Mutating a minibinder against ribosomal protein L14

The target was ribosomal protein L14 from Vermamoeba vermiformis.

Target sequence: MLQHESRVTIVDNSGAKKVMVIQKLGGSNKGLVRQGQVAVVVVKDSDLTRKKTHRSTIHRALVIRSKISLPRTNTFRIRFDETAAILVNKKNLPLGSRIRGPVLQELCEKFPFIGTLSQVII

Starting binder: HTERFVAGNPLAILKRGKDPNKFMVELMKRDPKDPDGPFTGSTKFFIEPNSPTVSEKQLKELRDWIQSIVENAQARQ

Here is the predicted structure of the unmutated complex.
């Protein structure tokens, strides 16, 4: 299973604030969770007023930023200083209505809703 | 060395530290309700060149790309 590096900040407005990855969906369960991967998570910190995303509830999360380096051009690579995700349902549609911070252009191509929920695309 | 890229509310800051081949960008924004207010909210990402040296042409391309990020973000508001 994924290790303790699997703690992830939720950057949407779904109510969850921090989650822990229980299992990666698809492919190997080994290694770090990358941008564009969906994982099963348990809520570790949340907005107290939102019952749906209370602590210990199980959800799916789509990783939108990670510390894994990505090529941007033939000249440069980028990587983030955080691992961030948003909550999604079984159909990979968002639970929240906004994403805080930048998203990758390739994620907007793979999951078109990401572009509509975010302001900064890199 | 730092450089600021501003297009209204979005701000990007390009930083170059001790390693001349490592850059960091900090993205922030200003509250649109307070146009003279502070830039807040910080997301950082690192930029690493694919080669051991970075030419002035490549630096110009990087700066132009960063400027386009903030301009596109402002246009999407």

Nothing here was measured; every structure and outcome is a computed prediction.

Step 1. E61A and W65D changed the binder's helix, where E61 grazed target T75 and W65 rested against target R72. The pair made predicted binding weaker, so the starting binder remained the parent sequence, the best design so far. Neither new residue held a target contact, and two hydrogen bonds to target Q119 disappeared. Losing the large indole ring was a plausible cause, though neither mutation was tested alone.

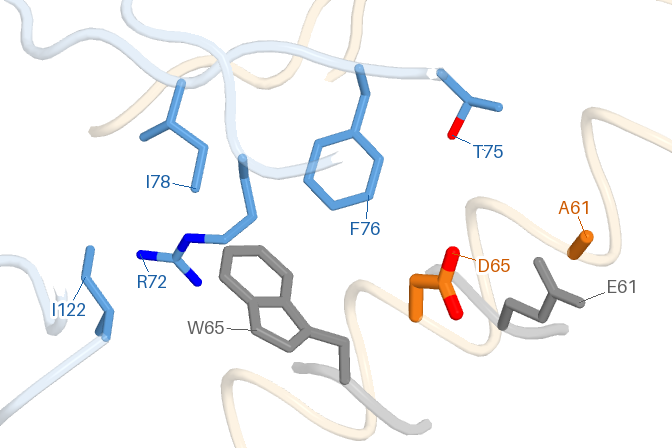
W65D and E61A near target R72 and T75, with old side chains gray, new ones orange and target residues blue. Throughout, dashed lines are the polar contacts of just the one model drawn; the text counts only contacts that most of the models share.

Step 2. T43M, F45L and Q77T were combined. Binder T43 had touched target R65 and P102, F45 had lain against target I78, F80 and I122, and Q77 had brushed target Q119. Computationally, this binder bound comparably to the parent sequence, which was retained. L45 preserved all three hydrophobic contacts. M43 additionally reached target F80 and E82, and T77 settled against target Q119, without net benefit.

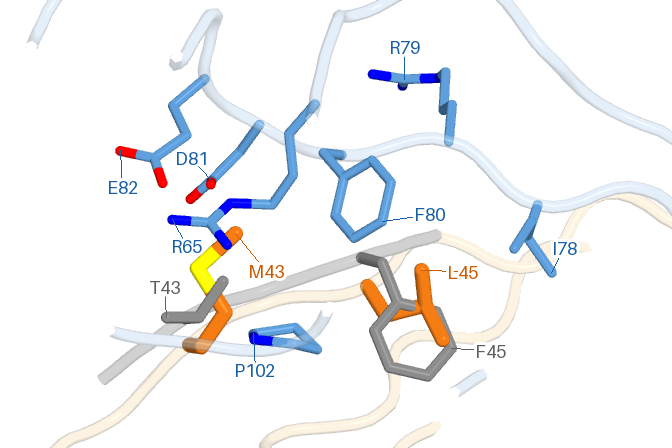
T43M and F45L with target R65, I78, F80, E82 and P102.

Step 3. E48D shortened a binder residue that shared a backbone hydrogen bond with target R77 and a salt bridge with target R79. Introducing it left predicted affinity essentially unchanged, and it was not kept. Aspartate made both interactions despite its shorter reach.

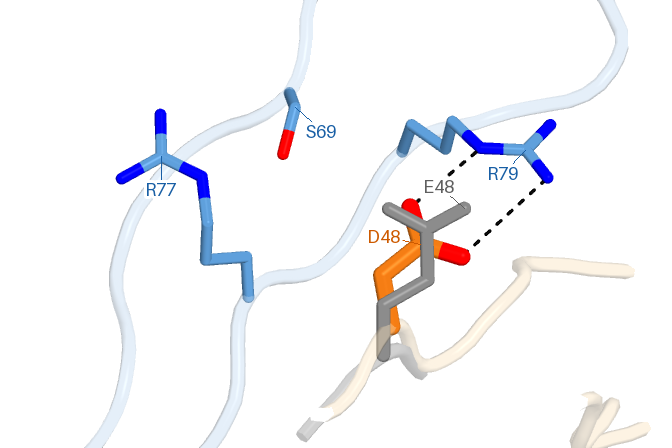
E48D with target S69, R77 and R79.

Step 4. F45A removed the ring that the binder's fourth strand laid against target I78, F80 and I122. It made predicted binding much weaker and was dropped. Alanine still touched target I78 and F80 but missed I122, and contacts with target R65 and Q119 were lost elsewhere. A methyl group was probably too small to cover this hydrophobic patch.

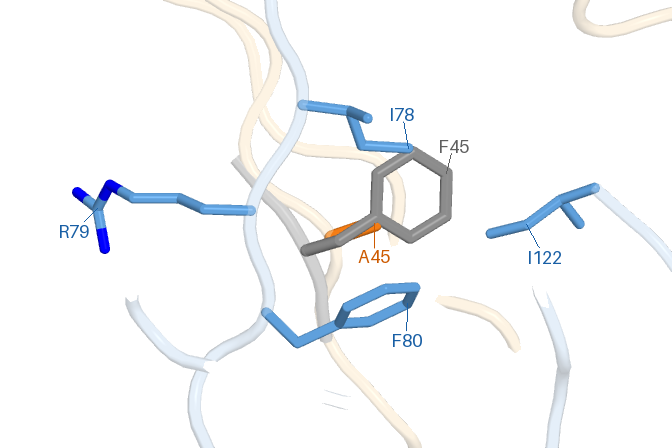
F45A with target I78, F80 and I122.

Step 5. E48D returned with L62Y and A73G. Binder E48 had engaged target R77 and R79, L62 had touched target F76, and A73 had contacted target Q119 and V120. In the computation, the variant bound about as well as the parent sequence and was set aside. D48 added a hydrogen bond to target S69, Y62 stayed on target F76, and G73 only skimmed target Q119. Gains and losses may have cancelled.

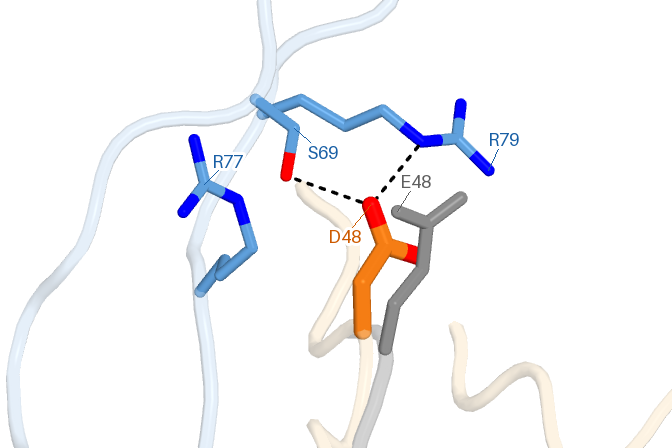
E48D beside target S69, R77 and R79.

Step 6. P10F, N50T and Q58E came next. Binder P10 had no stable contact, N50 hydrogen-bonded to the backbone of target N74 and T75, and Q58 touched target T75 and F76. Introducing the three increased predicted affinity, and the variant became the parent sequence. F10 lay against target Q119 and V120, while T50 added a hydrogen bond to target T75 and a contact with target R77. Either gain might have outweighed the loss of two hydrogen bonds to target Q119 and of position 58's contact with target F76.

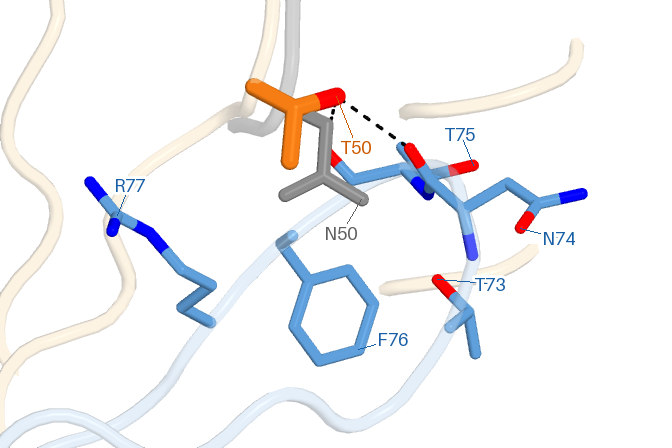
N50T with target N74, T75 and R77.

Step 7. K44W, F45N and I47D altered the fourth strand. Binder K44 had paired with the backbone of target D81, F45 had covered the hydrophobic patch, and I47 had touched target F76. The mutations made predicted binding far weaker and were discarded. The binder could not be placed reliably, so its new contacts were unknown. Putting polar groups against a nonpolar surface was a likely cause.

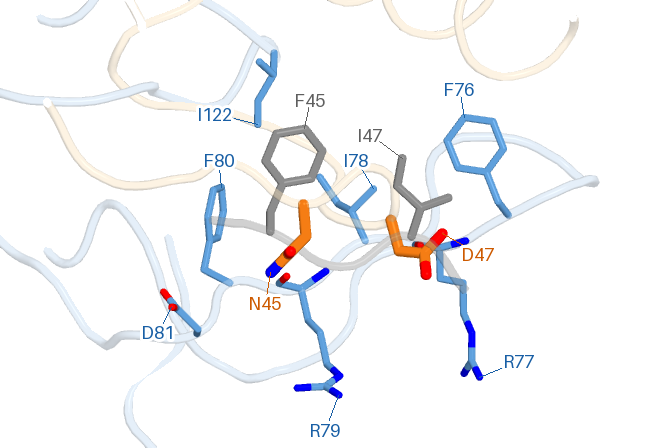
F45N and I47D, laid onto the earlier design's pose, with target F76, I78, F80 and I122.

Step 8. F10T and K44Y replaced the binder's ring on target Q119 and V120 and the lysine whose backbone bonded to target D81. Computationally, the variant bound on a par with the parent sequence, which stayed. T10 scarcely reached target V120, and Y44 leaned on target D81 without the hydrogen bond. That packing, and a new contact from binder K29 to target Q119, may have offset the losses.

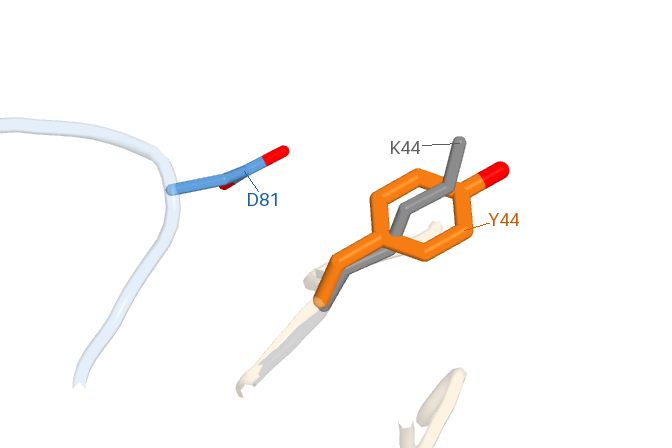
K44Y with target D81.

Step 9. E48T removed the binder carboxylate that paired with target R79. Introducing it left expected affinity about the same, and it was not adopted. The salt bridge vanished while the backbone bond to target R77 survived, suggesting that the charge pair contributed little.

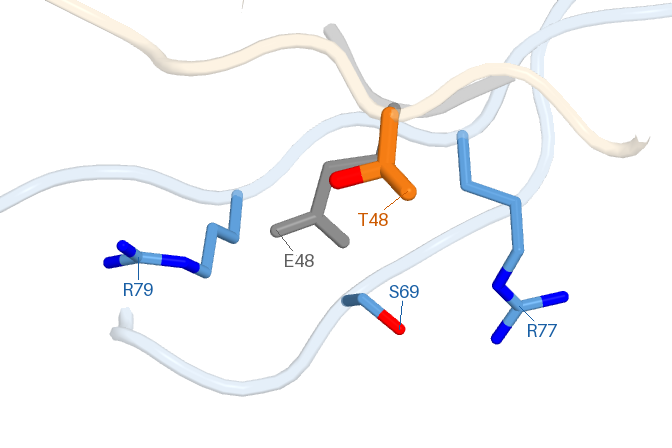
E48T with target R77 and R79.

Step 10. F10Y, F45Y and F46L changed three binder phenylalanines. F10 had touched target Q119 and V120, F45 the hydrophobic patch, and F46 target R79 and D81. The set made modelled binding weaker and was rejected. Both tyrosines kept their contacts, whereas L46 lost target D81. That loss or the cost of burying a hydroxyl at position 45 could have been responsible.

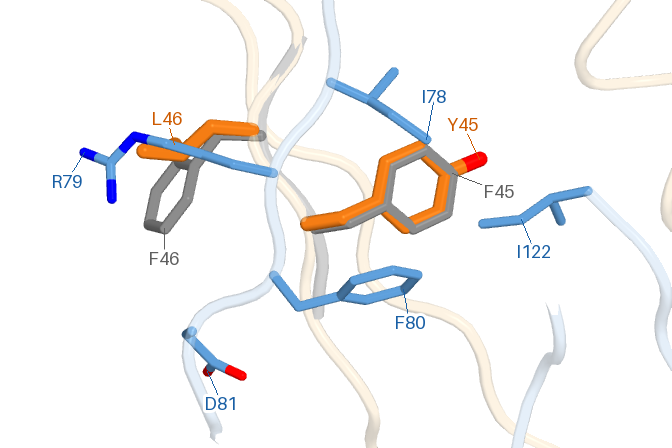
F45Y and F46L with target I78, R79, F80, D81 and I122.

Step 11. D19K changed a binder loop residue with no lasting target contact, and E58D a helix residue touching target T75. Computationally, this binder bound favorably compared with the parent sequence and replaced it. K19 remained out of contact and D58 stayed on target T75. Binder F23 and L59 now reached target F76, and binder K22 no longer sat near the like charge of target R79, so the benefit may have been indirect.

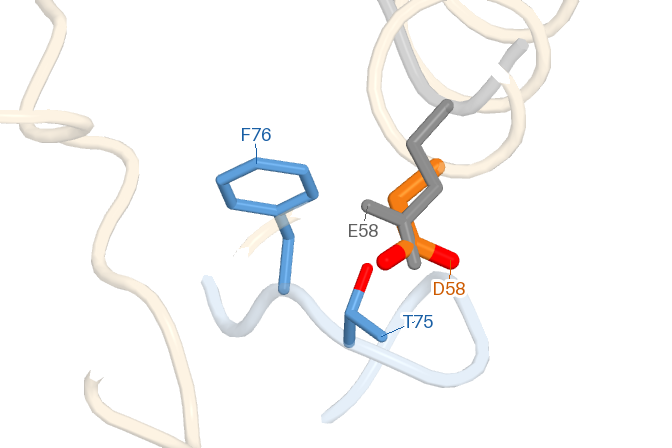
E58D with target T75 and F76.

Step 12. F23M, L27F and E61D were made together. Binder F23 had touched target F76, L27 had met target P102, and E61 had grazed target T73 and N74. Introducing them decreased predicted affinity, and none was kept. M23 held its contact, F27 shifted to target V120 and I122, and D61 had no stable partner. Binder K29 lost a hydrogen bond to target Q119 and binder L59 left target F76, but other contacts formed, leaving the cause unclear.

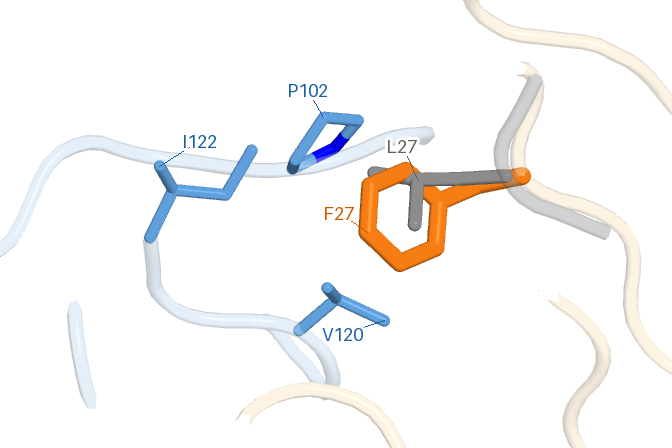
L27F with target P102, V120 and I122.

Step 13. P49Y replaced the proline ending the binder's fourth strand, which touched target F76. It made predicted binding stronger and was carried forward. Y49 covered target T75 and F76, and binder F46, T50 and W65 gained interactions with target F80, N74 and F76, respectively. The larger ring, or a backbone freed from proline, probably improved the fit enough to outweigh several losses, including the salt bridge to target R79.

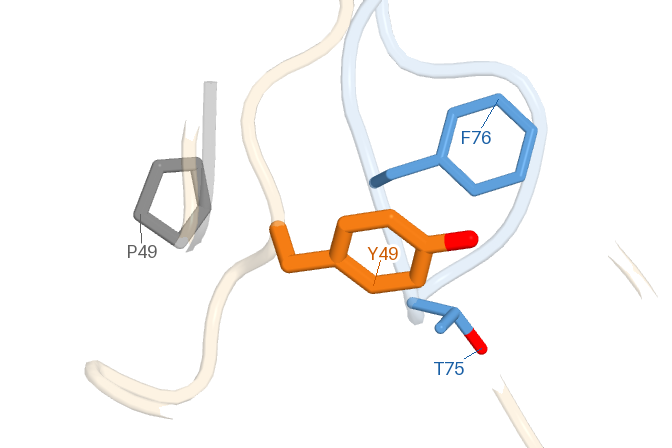
P49Y with target T75 and F76.

Step 14. T43V swapped a hydroxyl for a methyl where the binder met target P102. The variant was computed to bind comparably to the parent sequence and was not retained. The similarly shaped valine made the same contact, so the hydroxyl appeared dispensable.

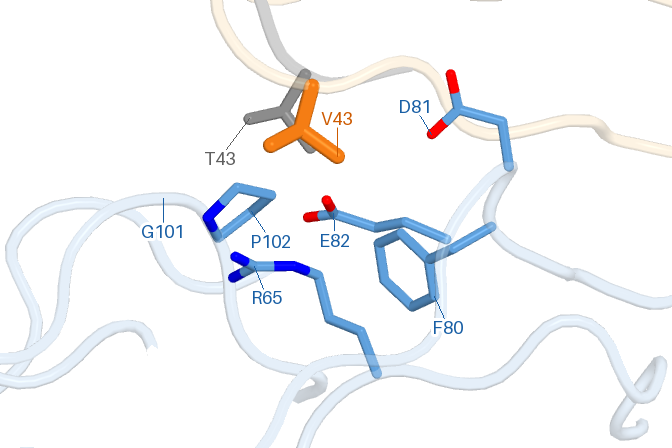
T43V with target R65, F80 and P102.

Step 15. F10L, F46L and E48I followed. Binder F10 had touched target Q119 and V120, F46 had spanned target R79, F80 and D81, and E48 had bonded to the backbone of target R77. Introducing them lowered predicted affinity, so the parent sequence stood. L10 lost target V120, L46 and I48 made only backbone bonds, and binder W65 left target I78 and I122 for R72. The combined loss of nonpolar packing was the likely reason.

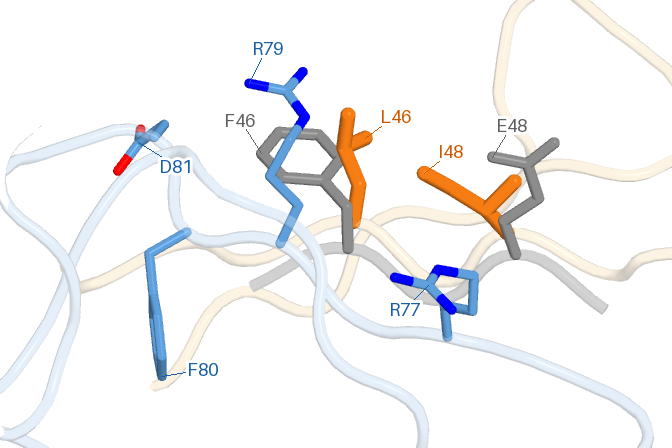
F46L and E48I with target R77, R79, F80 and D81.

Step 16. F45L and F46T replaced neighboring binder rings, one on target I78, F80 and I122, the other on target R79, F80 and D81. They made no appreciable difference to predicted binding and were not kept. L45 retained all three partners, while T46 held only target R79. New contacts from binder T43, K44 and R76 may have compensated.

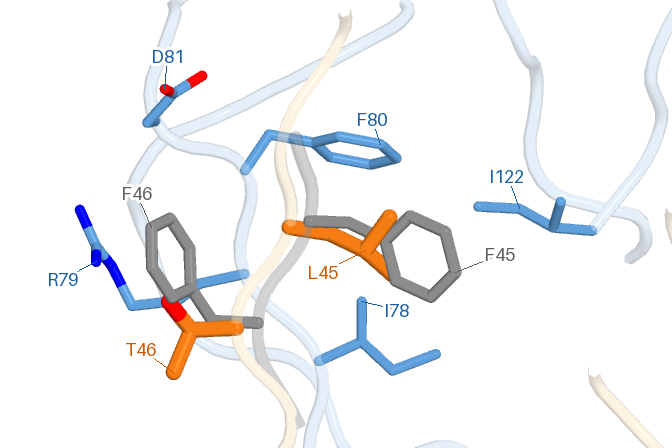
F45L and F46T with target I78, R79, F80, D81 and I122.

Step 17. Q77L changed the binder's last residue, which brushed target Q119. Computationally, the variant bound much like the parent sequence and was set aside. Leucine sat more closely against target Q119, but a contact at a presumably mobile chain end seemed worth little.

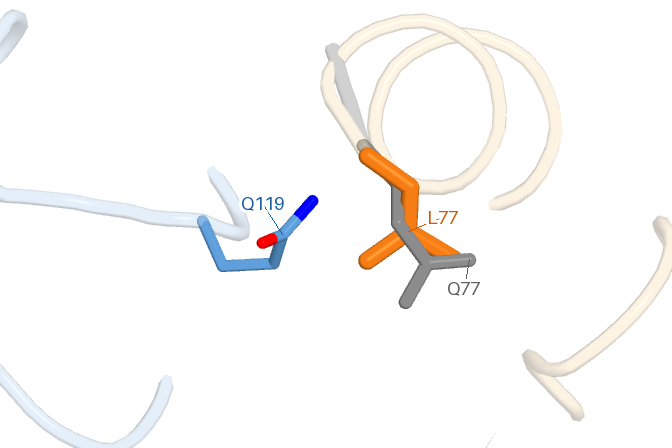
Q77L with target Q119.

Step 18. E3T and K29N changed binder strand residues then lacking stable target contacts, and T50N reverted the loop residue bonded to target N74 and T75. Introducing them left predicted affinity roughly unchanged, and the parent sequence stayed. N50 bonded to both partners, trading one hydrogen bond for packing on target T75. Threonine thus seemed inessential here.

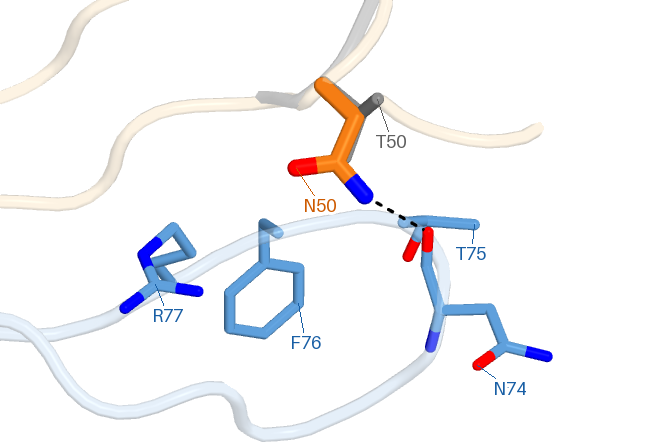
T50N with target N74 and T75.

Step 19. L27Y, F45L and T50V were combined. Binder L27 had touched target P102, F45 the hydrophobic patch, and T50 target N74 and T75. The mutations left modelled binding about the same and were not adopted. Y27 moved to target I122, L45 kept its partners, and V50 retained the backbone pairing with target T75 but lost the side-chain hydrogen bonds. Added packing by binder T43, K44 and V50 may have balanced this.

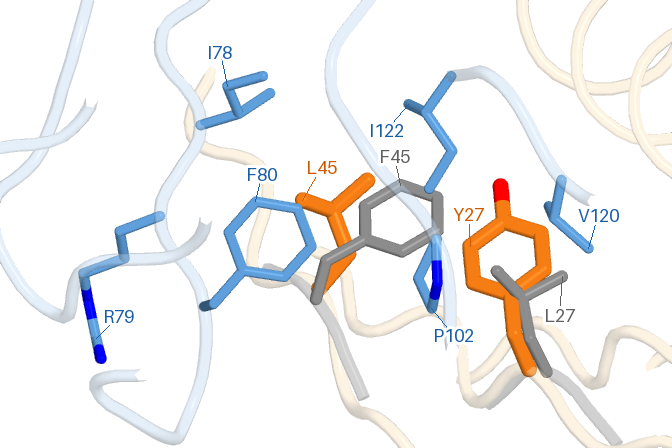
F45L and L27Y with target I78, F80, P102 and I122.

The best design came from step 13. It carried P10F, D19K, P49Y, N50T and Q58D, had a confidently modelled interface, and was predicted to bind far better than the starting binder.

Final binder: HTERFVAGNFLAILKRGKKPNKFMVELMKRDPKDPDGPFTGSTKFFIEYTSPTVSEKDLKELRDWIQSIVENAQARQ

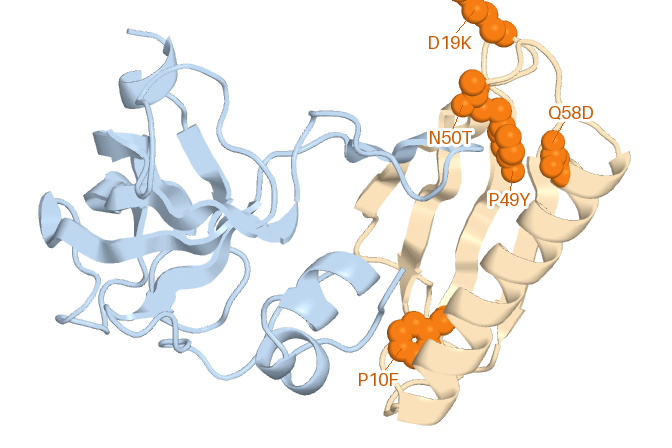
The final complex, with the target pale blue, the binder pale orange and side chains that differ from the start as orange spheres.

The predictions favored a binder that paired its backbone at positions 44, 46, 48 and 50 with target D81, R79, R77 and T75, and covered the adjoining nonpolar surface. Binder position 45 needed a bulky hydrophobic side chain, phenylalanine or leucine, against target I78, F80 and I122. Tyrosine at binder position 49, over target T75 and F76, was the only gain traced to a single mutation. Binder I47, W65 and I69 extended the hydrophobic face, while F10, A73 and R76 held the target's C-terminal stretch, though their separate contributions were not established.

Binder position 43 accepted threonine or valine, position 48 needed no charge, and position 50 tolerated asparagine or valine alongside other mutations. The predictions most clearly disfavored alanine at binder position 45. On the less direct evidence of combined mutations, they also argued against polar groups there, aspartate at 47 or 65, and leucine at 46.